# Fitting a helical minibinder to the strands of Hcp

How can two helices grip a surface built mostly from β-strands, where oily side chains lie among polar groups and exposed backbone? The binder has to match that surface in shape and make up for the water it displaces. Here the target is Hcp from Variovorax, the tube protein of a type VI secretion system, and the binder has 66 residues.

Target sequence: MSMTADGRLDTDEAMRMLDLALAAAGTNDMALSIENNRSPVQGESMRTYSDGKHRLDILGYDVHAGYRAAPGGGTQMLALSHLYVVRRTDSATPSIASLLRGQSPSLKLVLSIYRAGGDNIQDADPMVEFVFDEARVAEIALLTGGALGSPCEVIRFGYRSMKIEASTQRPDGTPGPKNTCELSAQGQS

Starting binder: SKEIEERLEWLEGQMKMIRNFIKFLKGELEGTTSRGDRRFLRNLIRFLQDVHEAYRVEYEQLKAMQ

Computed backbone of the complex, before any changes:
Amino acid sequence: MSMTADGRLDTDEAMRMLDLALAAAGTNDMALSIENNRSPVQGESMRTYSDGKHRLDILGYDVHAGYRAAPGGGTQMLALSHLYVVRRTDSATPSIASLLRGQSPSLKLVLSIYRAGGDNIQDADPMVEFVFDEARVAEIALLTGGALGSPCEVIRFGYRSMKIEASTQRPDGTPGPKNTCELSAQGQS
Amino acid sequence: SKEIEERLEWLEGQMKMIRNFIKFLKGELEGTTSRGDRRFLRNLIRFLQDVHEAYRVEYEQLKAMQ
Repeated sequence: MSMTADGRLDTDEAMRMLDLALAAAGTNDMALSIENNRSPVQGESMRTYSDGKHRLDILGYDVHAGYRAAPGGGTQMLALSHLYVVRRTDSATPSIASLLRGQSPSLKLVLSIYRAGGDNIQDADPMVEFVFDEARVAEIALLTGGALGSPCEVIRFGYRSMKIEASTQRPDGTPGPKNTCELSAQGQS
Repeated sequence: SKEIEERLEWLEGQMKMIRNFIKFLKGELEGTTSRGDRRFLRNLIRFLQDVHEAYRVEYEQLKAMQ
């Protein structure tokens, strides 16, 4: 979770997010697809995916939804945090920095979460996916990597809407029903 | 009004989908032993419960306006 009121990635917050990601390392494989007008950001990942999409390996993420009371204690409203992603710096970093510099406003992000503990097979379907539409790179924090001993980064993304999707596999190996939930970020710029 | 009725229908549909999603995730949680997967699933269930409550409150407010 972001620790600042405005969600900024000062050095302490970025290092905290890295530490949390490293403490969870080896539990779930996670990947991020970033597309700018259907043009994918490519990095150094050697993983292949069943849908043929290019993805970046990530160490961790944070996104939160909760109620925000209106001033005066009136009707509560659903509020969404920005998406924070922790990853190793690689050849995708200049492309992500260019998206920040250019203020590219209509990125599509897909965050894919895979089962832990032996679910590291290539071509596995994700357990859950988060789809963010009308996204932008809002901030990048570049770090020395702490305990990893290699450069890392924390990226903050803004977005207009988030969809959460999951399905189970039936006993015969075919896809089961897809479950979805859709949210939009109201009142955020 | 027609706009309110359409929103009420949308909210009912979303809440039903969320309840099914939570049921699905609870089933996955029961069959999962990985500590990381269990934590992720519990957090996602809690997140969806919060969304459902937000939509339920909106539904009741719009219903009272009719």

All structures and binding changes here come from computational prediction, not laboratory measurement. Each mutant is made from, and compared with, the best design so far, called the template.

## The middle of helix 2 and the loop before it

Binder Phe47 lies against target His64, Ala65, Met162, Ile164 and Leu183. What happens when F47G removes its side chain? The mutation is predicted to destabilize the complex severely, and the binder can no longer be placed reliably. Glycine probably leaves a gap over this largely nonpolar patch, and its flexibility may also loosen the helix.

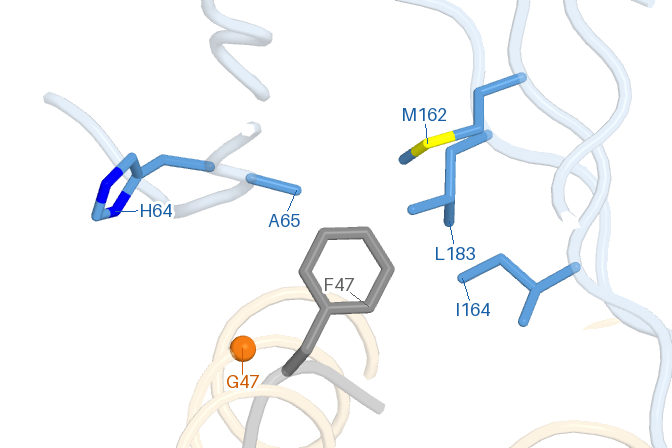
F47G beside target His64, Ala65, Met162, Ile164 and Leu183, with the old side chain gray, the new residue orange and target residues blue. Here and below, any dashes link polar atoms that lie close in one sampled model; the description keeps to bonds found in a majority of the models.

What if F47H offers the same patch a different ring? The modelled interaction again gets much weaker, with no dependable arrangement to inspect. Histidine is smaller and more polar than phenylalanine, so the two mutants together suggest a need for nonpolar bulk. Phe47 stays.

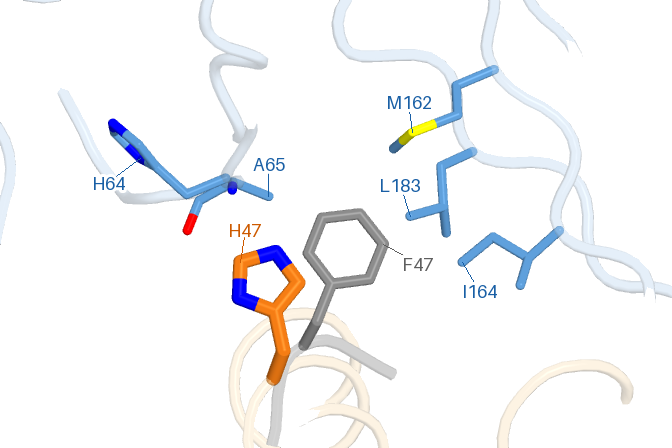
F47H with target His64, Ala65, Met162, Ile164 and Leu183.

In the binder's loop, Ser34 only grazes target Ala116. How does S34F fare? Predicted binding is essentially unchanged, and the template keeps serine. The ring meets target Arg115 and Met127, and binder Arg35 gains a backbone hydrogen bond with Arg115, but binder Asp37 loses its hydrogen bonds to the target. The gains and losses may cancel.

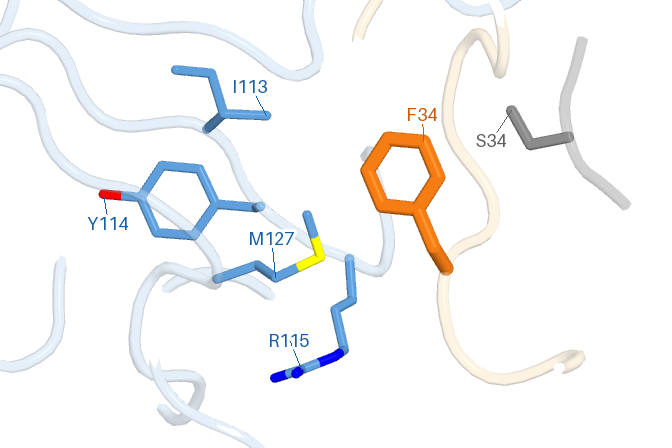
S34F near target Arg115 and Met127, with the old binder laid onto the new pose.

Back on helix 2, binder Leu48 touches target Cys181. What does the larger side chain of L48W do? It is predicted to diminish binding sharply, so leucine remains. No trustworthy pose emerges, but a plausible explanation is that the rigid indole cannot fit between the helix and the target strand.

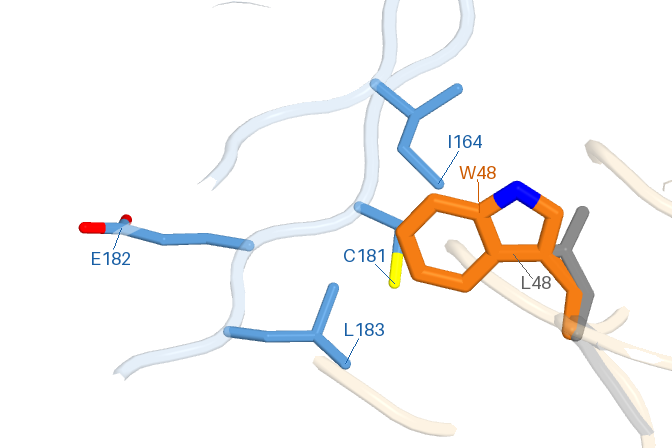
L48W laid onto the earlier design's pose, near target Ile164, Cys181, Glu182 and Leu183.

One turn along, binder Val51 rests against target Leu78 and Leu183. How does the complex respond to V51R? The modelled interaction becomes far weaker, and the binder's position is uncertain. Arginine would bring a long, charged side chain between two leucines, where probably nothing repays the cost of stripping away its water. The template keeps valine.

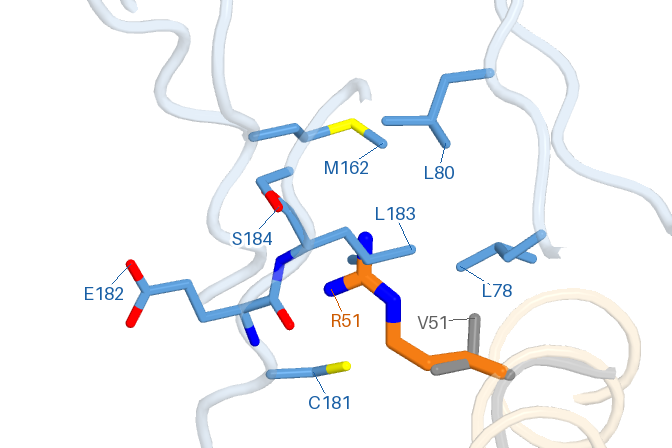
V51R laid onto the earlier design's pose, near target Leu78, Leu80, Met162 and Leu183.

## The start of helix 2 and the face of helix 1

Binder Asp37 forms hydrogen bonds with target Asn28 and the backbone of target Ala116. What follows when D37M exchanges the acid for a nonpolar chain? This mutation is predicted to boost binding, and the mutant becomes the template.

Met37 lies against target Met127 and has a backbone hydrogen bond to Asn28. Elsewhere, binder Phe47 gains target Val63 and binder Asp50 gains target Ala65, while a few contacts lapse, including that of binder Leu48 with target Cys181. Covering Met127 may be worth more than the aspartate's hydrogen bonds, for which water competes.

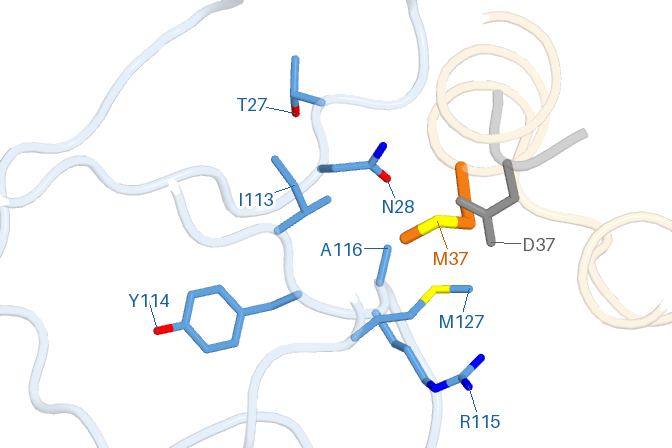
D37M with target Asn28, Arg115, Ala116 and Met127.

On helix 1, binder Ile18 contacts target Cys181. What comes of placing a ring there with I18F? The modelled interaction gets stronger, and Phe18 joins Met37 in the template. The ring keeps Cys181 and extends to target Leu183, while binder Met17 also comes against Cys181. The benefit likely comes from covering more of this strand's nonpolar surface.

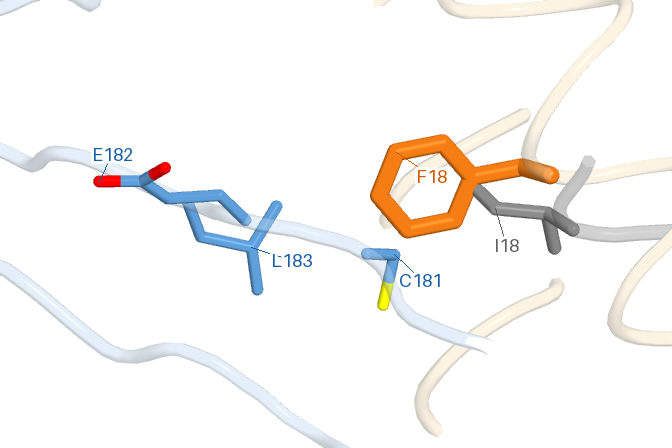
I18F beside target Cys181, Glu182 and Leu183.

Binder Met37 now touches target Arg115 and Met127, alongside its backbone hydrogen bond to target Asn28. What does M37R, another long side chain, do here? It is predicted to destabilize the complex greatly and leaves no reliable pose, so methionine stays. Repulsion from target Arg115 is one possible cause. Since methionine also outranks aspartate, the position seems to prefer a neutral chain to either charge.

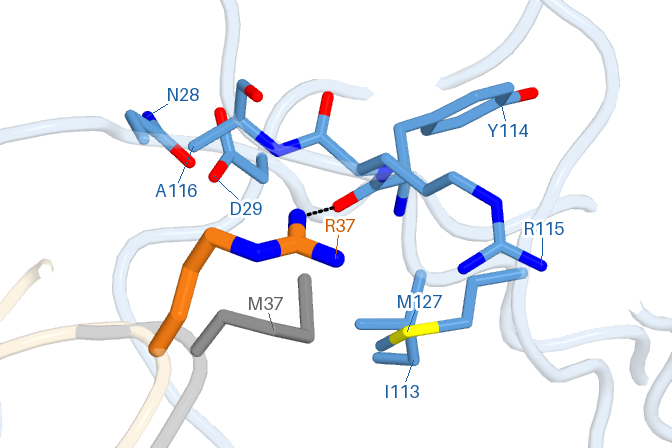
M37R with target Asn28, Asp29, Arg115 and Met127.

## The later turns of helix 2 and the patch around target Leu183

Binder Val57 sits against target Tyr67 and Gln76. Does the extra carbon of V57L matter? The modelled interaction holds about level, and valine is retained. Leucine touches Tyr67 but not Gln76, and binder Ala54 loses its own contact with Tyr67. This part of the interface apparently tolerates some rearrangement.

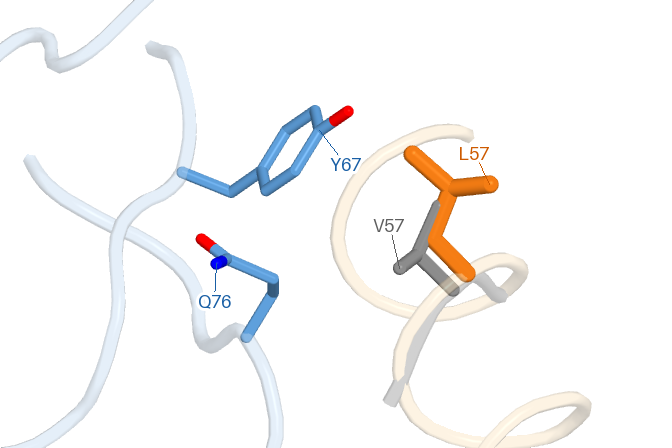
V57L beside target Tyr67 and Gln76.

Binder Phe18 spans target Cys181 and Leu183. What happens when F18M swaps its ring for a flexible chain? The swap is predicted to diminish binding substantially, so Phe18 stays. Methionine touches only Cys181, as isoleucine did, and binder Met17 loses that residue. Farther away, binder Gln61 and Leu62 lose their packing with target Gln76 and Thr75, respectively. Nonpolar character alone seems insufficient at position 18, where the ring's shape and reach probably matter.

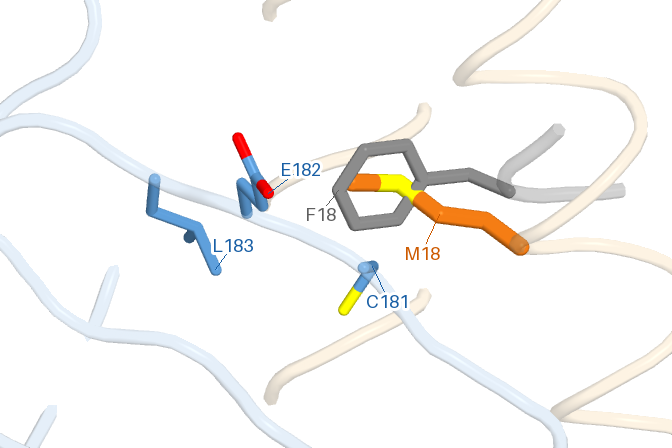
F18M beside target Cys181, Glu182 and Leu183.

Binder Val51 still faces target Leu78 and Leu183. How does V51F, which adds size without charge, compare? The modelled interaction gets much weaker, and valine stays. The ring keeps both leucines and reaches target Ala65 and Leu80, but binder Phe47, Asp50 and Ala54 lose their packing with target Val63, Ala65 and Tyr67, respectively. It may wedge the helix away from the sheet, which suggests that bulk is part of arginine's problem here too. A side chain can gain contacts at its neighbours' expense.

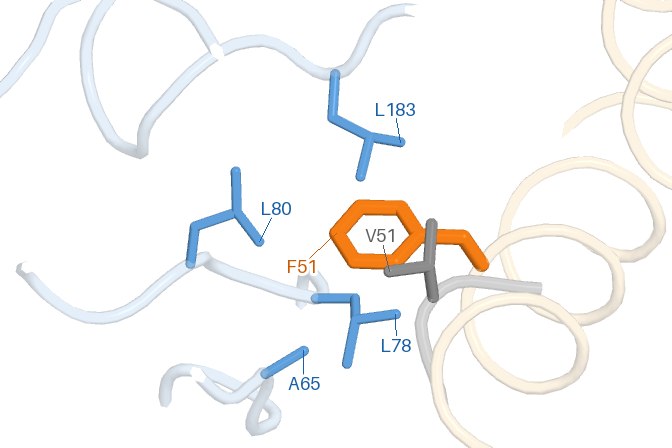
V51F among target Ala65, Leu78, Leu80 and Leu183.

Binder Glu58 makes only glancing contact with target Thr75, Gln76 and Met77. What is the effect of shortening it with E58D? The mutation is predicted to destabilize the complex markedly and is not kept. Aspartate just brushes Gln76, while binder Val57 loses packing with Gln76, binder Gln61 with Thr75, and binder Asp50 with target Ala65. The residue's own contacts do not explain so large an effect, though aspartate's poorer tendency to form helices may contribute.

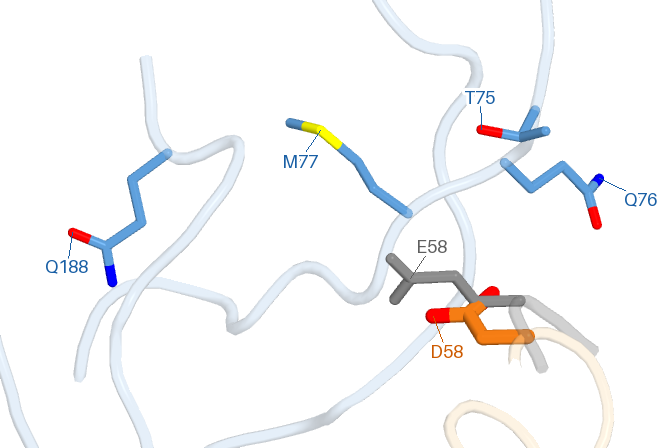
E58D near target Thr75, Gln76, Met77 and Gln188.

## Across the sheet and out to its edges

Binder Phe40 covers target Tyr61, Ile113, Val128 and Phe130. What does F40M change? Predicted binding stays much the same, and the template keeps phenylalanine. Methionine retains Ile113 and Val128 while giving up the two aromatic partners, so covering the aliphatic part of this patch may be enough.

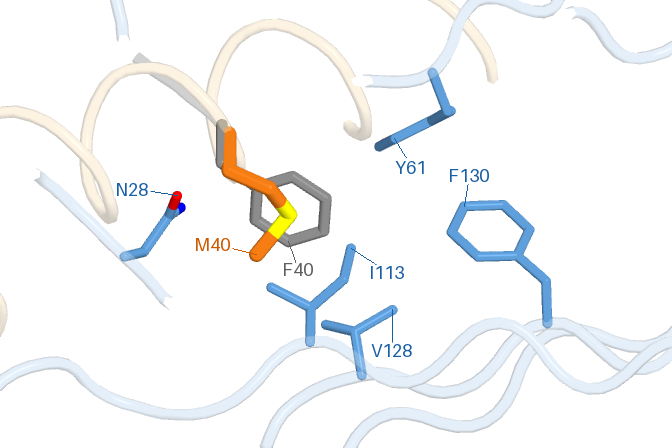
F40M with target Tyr61, Ile113, Val128 and Phe130.

Binder Phe24, on helix 1, lies over target Ala166, Thr168 and Asn179. How does the same exchange play out as F24M? It is predicted to stabilize the complex, and Met24 enters the template. Methionine touches the same residues, and binder Phe21 regains a contact with target Thr180. These contacts offer little explanation, but a flexible chain may settle more easily than a ring on these small, partly polar residues.

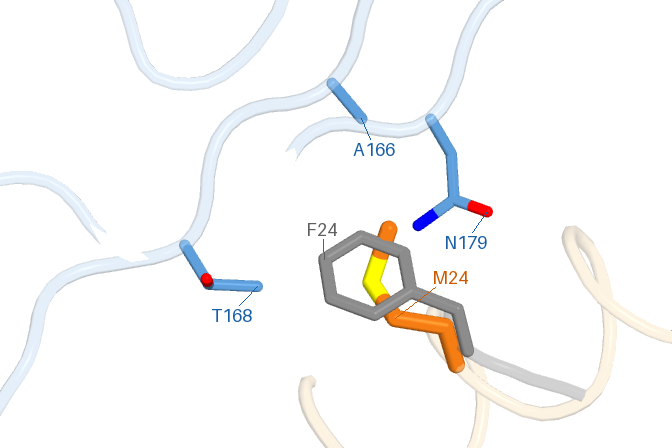
F24M beside target Ala166, Thr168 and Asn179.

Near the end of helix 2, binder Leu62 leans on target Thr75. What does trimming it with L62V do? The modelled interaction is about as strong as before, and leucine stays. Valine scarcely reaches Thr75, but binder Glu58 now rests against that residue, perhaps making up the difference.

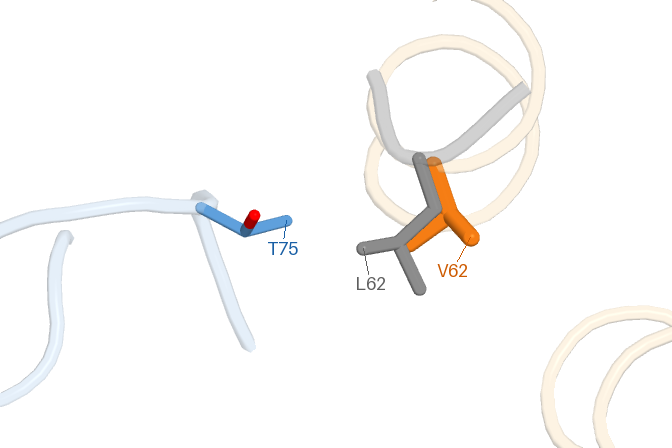
L62V beside target Thr75.

## The interface as a whole

The best design carries D37M, I18F and F24M. It is predicted to bind far better than the starting binder, and its interface is modelled with confidence.

Final binder: SKEIEERLEWLEGQMKMFRNFIKMLKGELEGTTSRGMRRFLRNLIRFLQDVHEAYRVEYEQLKAMQ

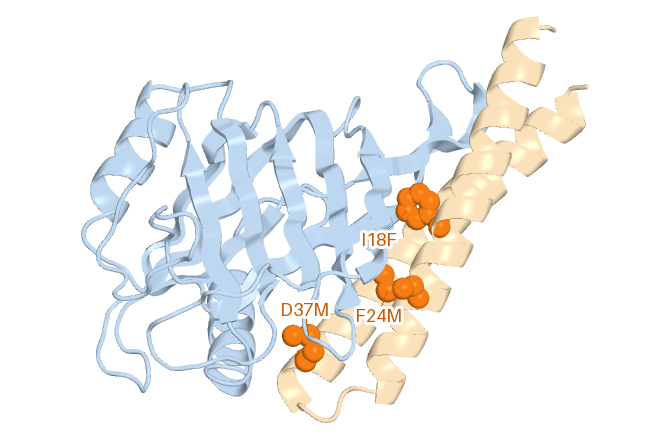
The final complex, with the target pale blue, the binder pale orange and the side chains changed by D37M, I18F and F24M as orange spheres.

What, then, does Hcp want from a binder? The predictions favor a nonpolar face whose side chains are sized to their places. At its centre, binder Phe47 covers the patch around target Met162 and Ile164, binder Phe18 bridges target Cys181 and Leu183, and the compact binder Val51 fits against target Leu78 and Leu183. Binder Phe21 and Leu44 extend this face, and binder Glu28 forms a salt bridge with target Arg115, though no mutant tests these residues.

Around that centre, the predictions favor methionine at binder position 37, beside target Met127, and at position 24, over target Ala166, Thr168 and Asn179. Binder position 40 accepts phenylalanine or methionine, and positions 57 and 62 accept valine or leucine. The binder changes to avoid are glycine or histidine at 47, loss of the ring at 18, a charge at 37, oversized side chains at 48 or 51, and shortening Glu58 to aspartate.